A binder for the ArsR family transcriptional regulator from Nocardioidaceae

The surface this binder covered was a mostly greasy patch built from helices near the two ends of the target chain. Aromatic side chains dominated its middle, acidic residues lined one side, and a few arginines sat around the rim. The target was an ArsR family transcriptional regulator from Nocardioidaceae, a protein of the kind that binds DNA to control genes. Everything said here about structure and binding comes from computation, not from measurement.

The target chain, numbered from its first residue: MAYEALDCIGDPTRREILTLLRGGERSVRELTDELPVSQPAVSQHLKVLRGAGLVSSRTEGTRNLYRVDLDGLAGVRAWVDQFWDDALDSFVRYTEEKS
The binder at the start, a four-helix miniprotein: SDDDEDESDVSEDDTDAVFGIRMDAAREDIGTFFLQVADRYPPGKAFRATARLMRRLAALLGDTDTAGLERRIRLARRAFRRLRRQRQQ

The predicted pose of the binder on its target:
Amino acid sequence: MAYEALDCIGDPTRREILTLLRGGERSVRELTDELPVSQPAVSQHLKVLRGAGLVSSRTEGTRNLYRVDLDGLAGVRAWVDQFWDDALDSFVRYTEEKS
Amino acid sequence: SDDDEDESDVSEDDTDAVFGIRMDAAREDIGTFFLQVADRYPPGKAFRATARLMRRLAALLGDTDTAGLERRIRLARRAFRRLRRQRQQ
Repeated sequence: MAYEALDCIGDPTRREILTLLRGGERSVRELTDELPVSQPAVSQHLKVLRGAGLVSSRTEGTRNLYRVDLDGLAGVRAWVDQFWDDALDSFVRYTEEKS
Repeated sequence: SDDDEDESDVSEDDTDAVFGIRMDAAREDIGTFFLQVADRYPPGKAFRATARLMRRLAALLGDTDTAGLERRIRLARRAFRRLRRQRQQ
């Protein structure tokens, strides 16, 4: 759900996780090394992101590697674009009618 | 030079606040989003904080449509400048 996924990225930590994962696949430990939160907190954030369709994982040896889910990101992009276009339409009309 | 591109007065807290307005607008009335930002900040800062959010979301979401992003920012800039002039009258 694009709205649910957008709500998910309202959290600054989840935004930073996505930023890091756009730079390449990472394990929970590798993400934790770059974040000011505990490894259990990172694991919980990854569960939320995966449930929203924004990340996916694969097994490599004894660990899971996470990556951004490109289809999920595209859905959120489309929703955000529509949000901006609708909001701008309203705002532009508002300021033009008052001029 | 155009002060509209200087984000030095926009903090991470401002970006989070504008993002929160976006979430509320999505639930109630998308058309009131920019007016709500302008209620929180003077029109110049309201524009800069919103433009920063637009750019950051585009980067986060991997949006490569640079022309579309700049078009939206240009439209916002013009509307906020119009709003600023109206409030000065």

In the starting model, the binder's first helix lay over the target's Y3, L6 and D7. Its second helix placed F33 and F34 against the target's F83, W84 and F91. The third ran past the target's I9, R15 and W84, and the fourth offered arginines to the target's D81 and D85. This was the first baseline, and each variant was compared with the best design so far.

The first variant was L60K, on the binder's third helix. Binding of this binder to the target, given L60K, was predicted to drop. L60 had packed against the target's I9, R15 and L18. K60 touched only R15, another positive charge. The likely reason is that lysine gave up greasy contact and met a like charge. The baseline stayed as it was.

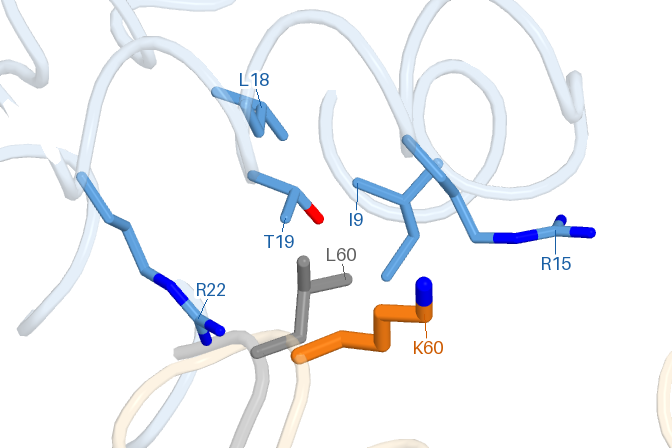
L60K, with the old side chain in gray, the new one in orange and the target's I9, R15 and L18 in blue. Here and below, any dashes link polar atoms that lie close in one sampled model; a bond that most other predictions lack is treated as absent in the text.

Next came F19M, on the first helix. The predicted effect of F19M on binding was neutral. F19 had packed on the target's L6, I9 and G10, and M19 kept I9 and G10 but let go of L6. One greasy side chain had replaced another, which probably explains the small change. The baseline was kept.

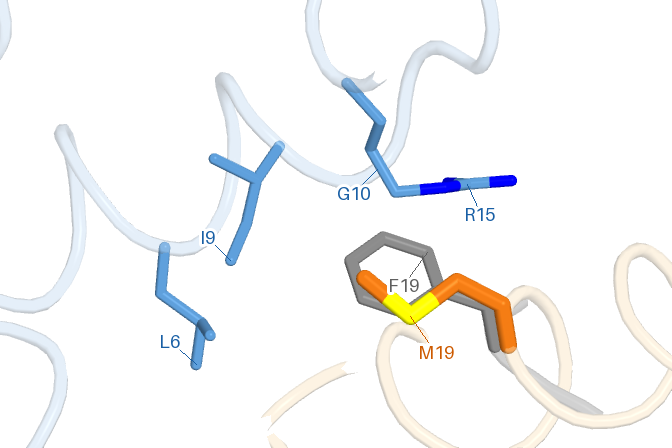
F19M beside the target's L6, I9 and G10.

The next variant was R27E + L57F + L75F, spread over helices one, three and four. With all of these on board, the binder was predicted to hold the target more loosely. R27 had bonded to the target's Y3 and paired with its D7; E27 only packed on Y3. F57 gained packing on L6, V80 and W84, while F75 made only slight contact with L88 and V92, where L75 had packed on L88. Putting a negative charge near D7 may have hurt, but the mutations came together and none can be blamed alone. The baseline did not change.

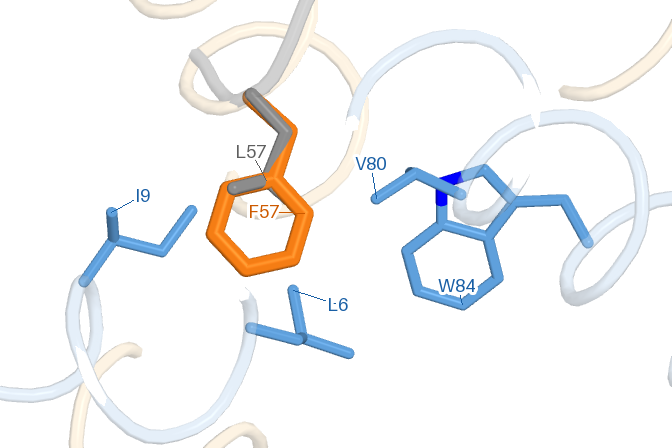
L57F, from the R27E + L57F + L75F variant, near the target's L6, V80 and W84.

Then position 57 came up by itself, as L57Q. The likely effect of L57Q was that binding got stronger, by the same kind of prediction. Neither side chain did much directly: L57 had grazed the target's I9, V80 and W84, and Q57 grazed those and L6. Elsewhere, M23 gained a backbone hydrogen bond to Y3 and T50 packed on W84, while R27 lost its packing on Y3. A polar side chain may simply suit such a loosely covered spot better. L57Q was carried forward as the new baseline.

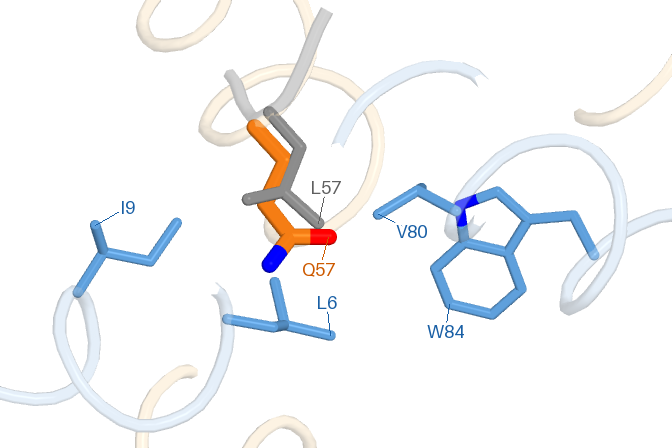
L57Q near the target's L6, I9, V80 and W84.

On that baseline came E12Q + T50S + L61I. The variant's predicted affinity for the target decreased sharply. Before the change, E12 sat loosely near the target's R15, T50 packed on W84, and L61 packed on V76 and R77. The model gave no trustworthy placement for the altered binder, so there were no new contacts to read. Nothing here shows which mutation did the damage. The baseline stood.

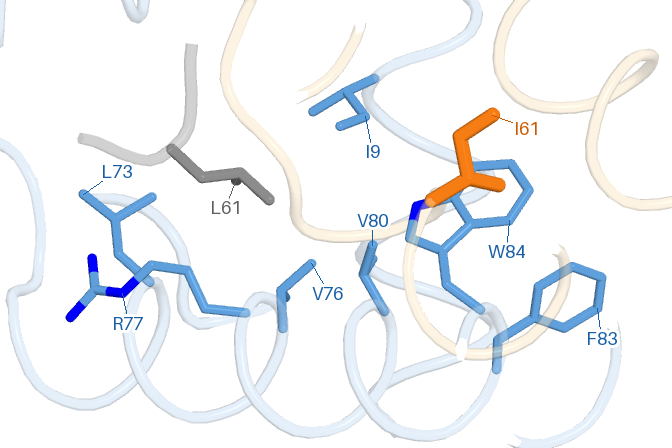
L61I, from the E12Q + T50S + L61I variant, laid onto the earlier design's pose near the target's V76 and R77.

M23I, on the first helix, was a single change. Binding of this binder to the target, given M23I, was expected to drop. M23 had packed on the target's Y3, L6 and D7, with its backbone hydrogen-bonded to Y3. I23 kept L6 and D7 but lost both contacts with Y3, and the neighboring A26 lost its packing there too. The lost cover over Y3's aromatic ring is the likeliest cause. The baseline was retained.

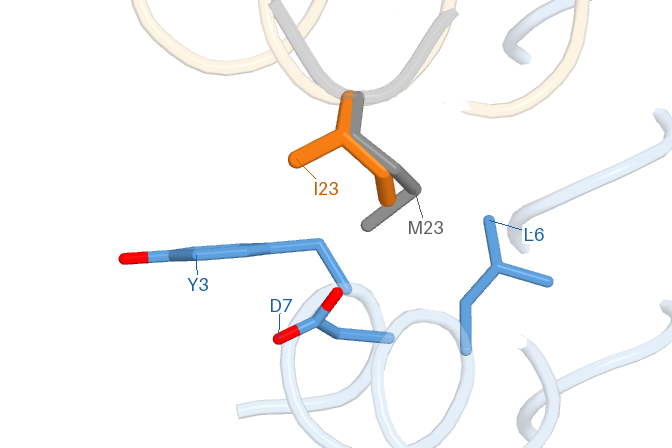
M23I beside the target's Y3, L6 and D7.

After that came L53K + R82Y + L83W, on helices three and four. The modelled effect of the set on binding was strongly negative. In the baseline, L53 packed on the target's W84, R82 packed on T95 and E96 with a hydrogen bond to T95, and L83 packed on F91. The variant could not be placed reliably on the target. A charged lysine in place of a greasy residue at W84 is one suspect, but the three changes cannot be separated. The baseline held.

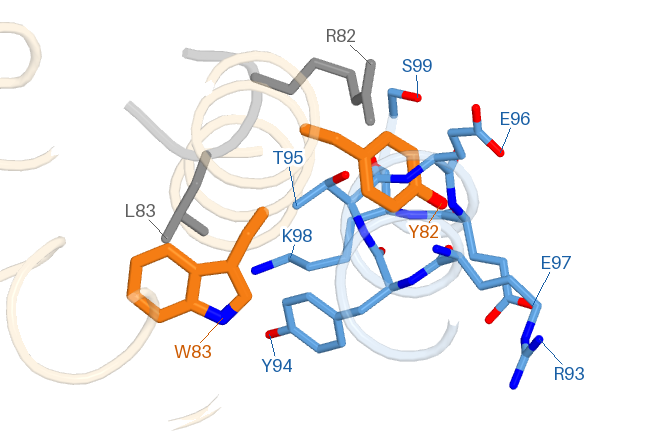
R82Y and L83W, from the L53K + R82Y + L83W variant, laid onto the earlier design's pose near the target's T95 and E96.

F34V followed, on the second helix. This binder was now predicted to bind the target far more loosely. F34 had spread over the target's W84, A87, L88 and F91, while V34 reached only A87 and F91. M23 also lost its contacts with Y3, although Q57 gained a hydrogen bond to W84. The smaller side chain may have left part of the patch uncovered, yet that hardly accounts for so large a fall. The baseline went on unchanged.

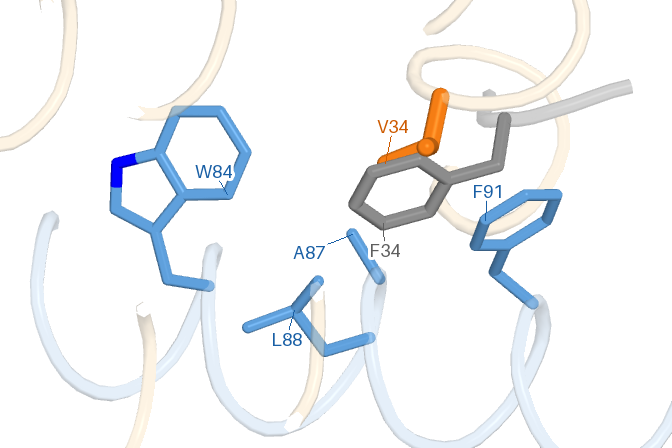
F34V against the target's W84, A87, L88 and F91.

The same position returned in F34L + D63N + A79G. The likely effect, again as modelled, was that binding got weaker. L34 kept L88 and F91 but lost W84 and A87. N63 still packed on R77 and now hydrogen-bonded to D81, where D63 had set a like charge. G79 only brushed F91, which A79 had packed on. Less greasy cover may have outweighed the relief at D81, though the set can't be pulled apart. The baseline remained.

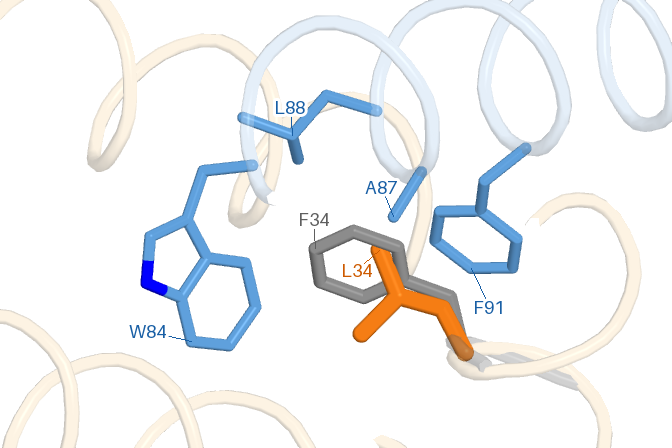
F34L, from the F34L + D63N + A79G variant, against the target's W84, A87, L88 and F91.

Next was R22M + A58H + L75R, on helices one, three and four. The variant's predicted affinity for the target increased. The binder's R22 had packed on the target's L6, F83 and W84; M22 kept those and added V80. R75 still packed on L88 and gained a salt bridge with D89. H58, like A58, had no steady contact with the target. A greasy residue on a greasy patch and a positive charge beside an acid both make sense, but the gain belongs to the set. All three mutations joined the baseline.

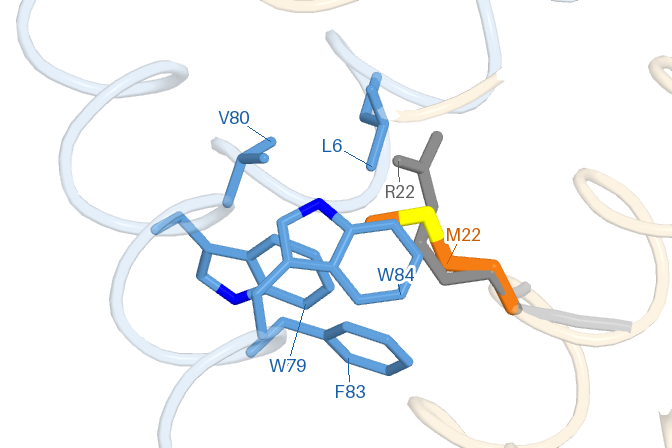
R22M, from the R22M + A58H + L75R variant, near the target's L6, V80, F83 and W84.

M23L brought position 23 back. Binding of this binder to the target, given M23L, was predicted to stay level. L23 packed on the target's Y3, L6 and D7 just as M23 had, though the backbone hydrogen bond to Y3 disappeared. Holding the greasy contact with Y3 probably mattered more than that bond. The baseline kept M23.

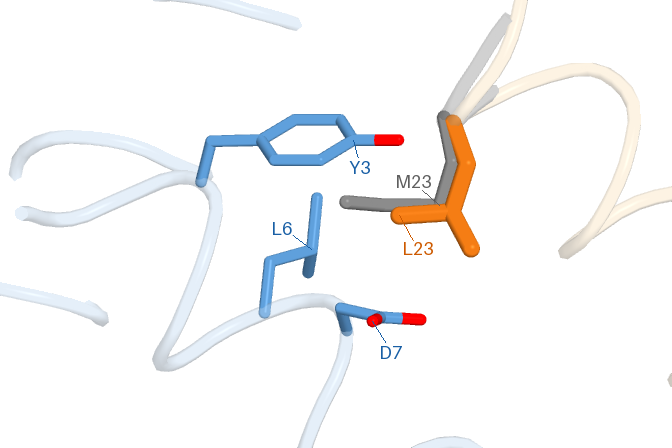
M23L beside the target's Y3, L6 and D7.

Then came E12D + D16P + F33M. The computed effect on binding was strongly negative. D16 had formed a salt bridge with the target's R15, and P16 touched nothing. D12 lost even the faint contact E12 had with R15. M33 held on to F83, W84 and A87, while M22 lost L6, V80 and F83. Losing the negative charge opposite R15 is a plausible part of the cause, but no mutation was isolated. The baseline was untouched.

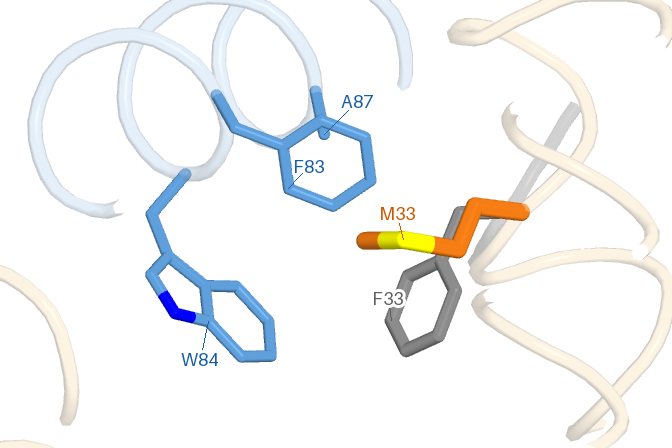
F33M, from the E12D + D16P + F33M variant, against the target's F83, W84 and A87.

A59E, on the third helix, was next. This variant was predicted to bind the target just like the baseline. In both, the backbone at position 59 hydrogen-bonded to the target's R22. That bond does not come from the side chain, which probably explains why the swap mattered so little. The baseline kept A59.

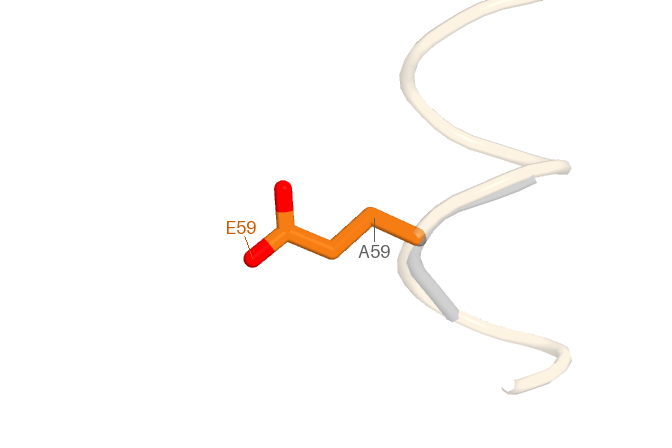
A59E, with no target residue close enough to be drawn.

Near the end of the fourth helix came Q86L. The likely effect was that predicted binding got neither stronger nor weaker. Q86's side chain had hydrogen-bonded to the backbone of the target's T95. L86 gave that up and packed on T95, K98 and S99 instead, so one kind of contact seems to have paid for the other. The baseline kept Q86.

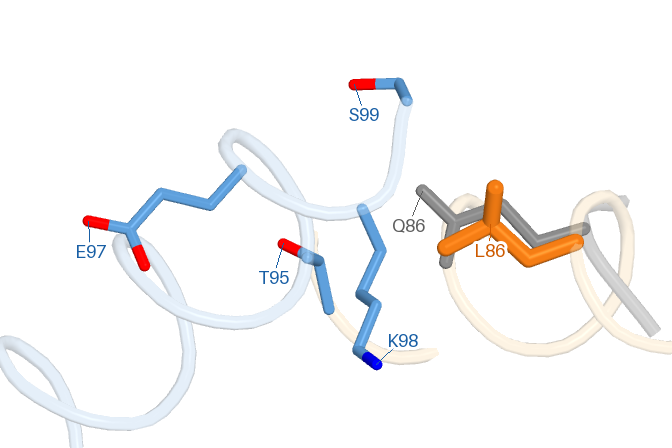
Q86L near the target's T95, K98 and S99.

A25D + F34S + R72K followed. The variant's predicted affinity for the target was maintained. D25 only grazed F83, which A25 had packed on, and S34 kept just F91 of F34's contacts. K72 held the salt bridge with D85, lost D81 and gained W84. With so much greasy contact gone, the contacts do not explain why binding held level. The baseline stayed put.

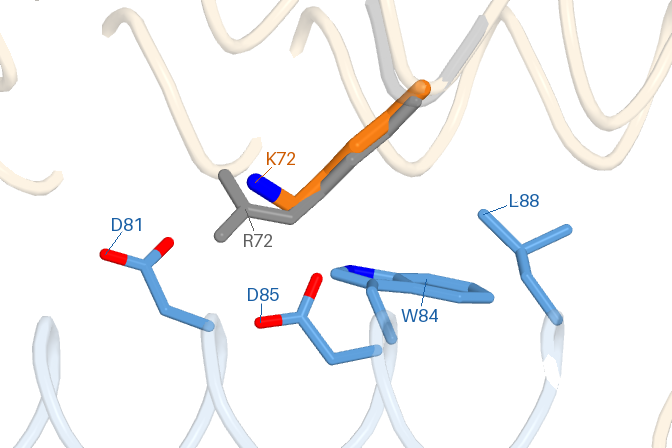
R72K, from the A25D + F34S + R72K variant, near the target's D81, W84, D85 and L88.

Then M23W + A79M + Q86S. Binding of this binder to the target, given these mutations, was predicted to drop steeply. W23 still packed on Y3, L6 and D7 but lost the backbone bond to Y3. M79 kept F91 and added V92, while S86 lost its hold on T95. Farther off, F34 lost W84 and F80 lost F91. Tryptophan's bulk may have been too much at position 23, but the set leaves that open. The baseline stood.

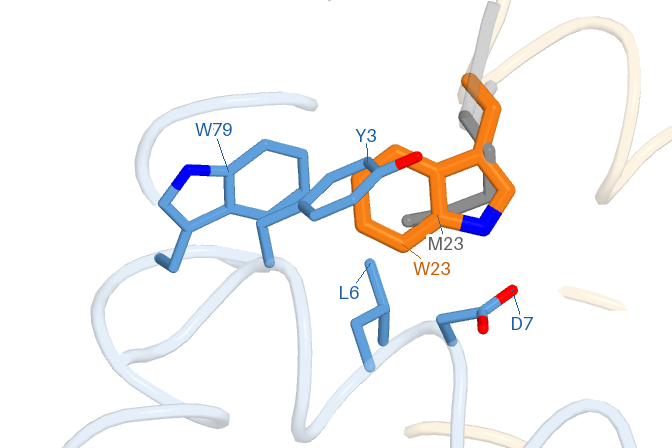
M23W, from the M23W + A79M + Q86S variant, near the target's Y3, L6, D7 and W79.

The best design overall was therefore the start plus R22M + L57Q + A58H + L75R, with predicted binding far stronger than where it began.

The final binder: SDDDEDESDVSEDDTDAVFGIMMDAAREDIGTFFLQVADRYPPGKAFRATARLMRRQHALLGDTDTAGLERRIRRARRAFRRLRRQRQQ

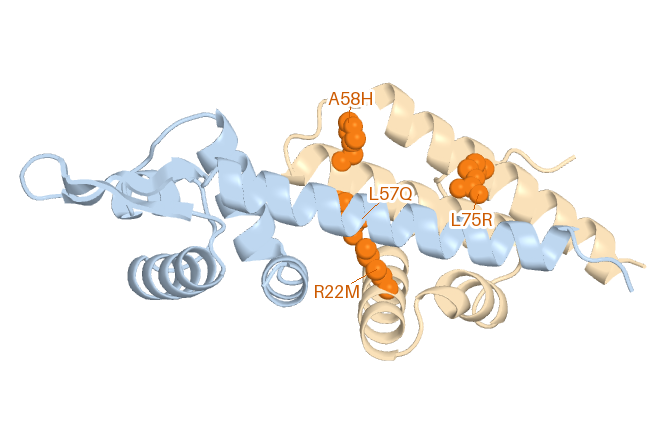
The whole final complex, target in pale blue and binder in pale orange, with the side chains that differ from the start as orange spheres.

So what does this target want from a binder? The predictions favor greasy side chains over its greasy core. Position 23 wanted to keep its packing on the target's Y3: methionine and leucine served equally, isoleucine did worse, and tryptophan appeared only in a poor set. Position 19 accepted phenylalanine or methionine. At 22, methionine over L6, V80, F83 and W84 looked better than arginine, though it arrived with other changes. Position 60 favored leucine, and a positive charge beside R15 was best avoided. Phenylalanine at 34 is the cautious choice: valine alone cost a great deal, yet serine was tolerated within a set. At the loosely covered position 57, polar glutamine beat leucine.

Charge should answer charge. An acid at 16 suits the target's R15, and basic residues at 72 and 75 suit D81, D85 and D89, although none of these was tested alone. Positions 59 and 86 were forgiving in the single changes tried. At 50, 53, 61, 82 and 83, changes came only in sets that fared badly, so the predictions favor leaving those residues alone until each is tested by itself.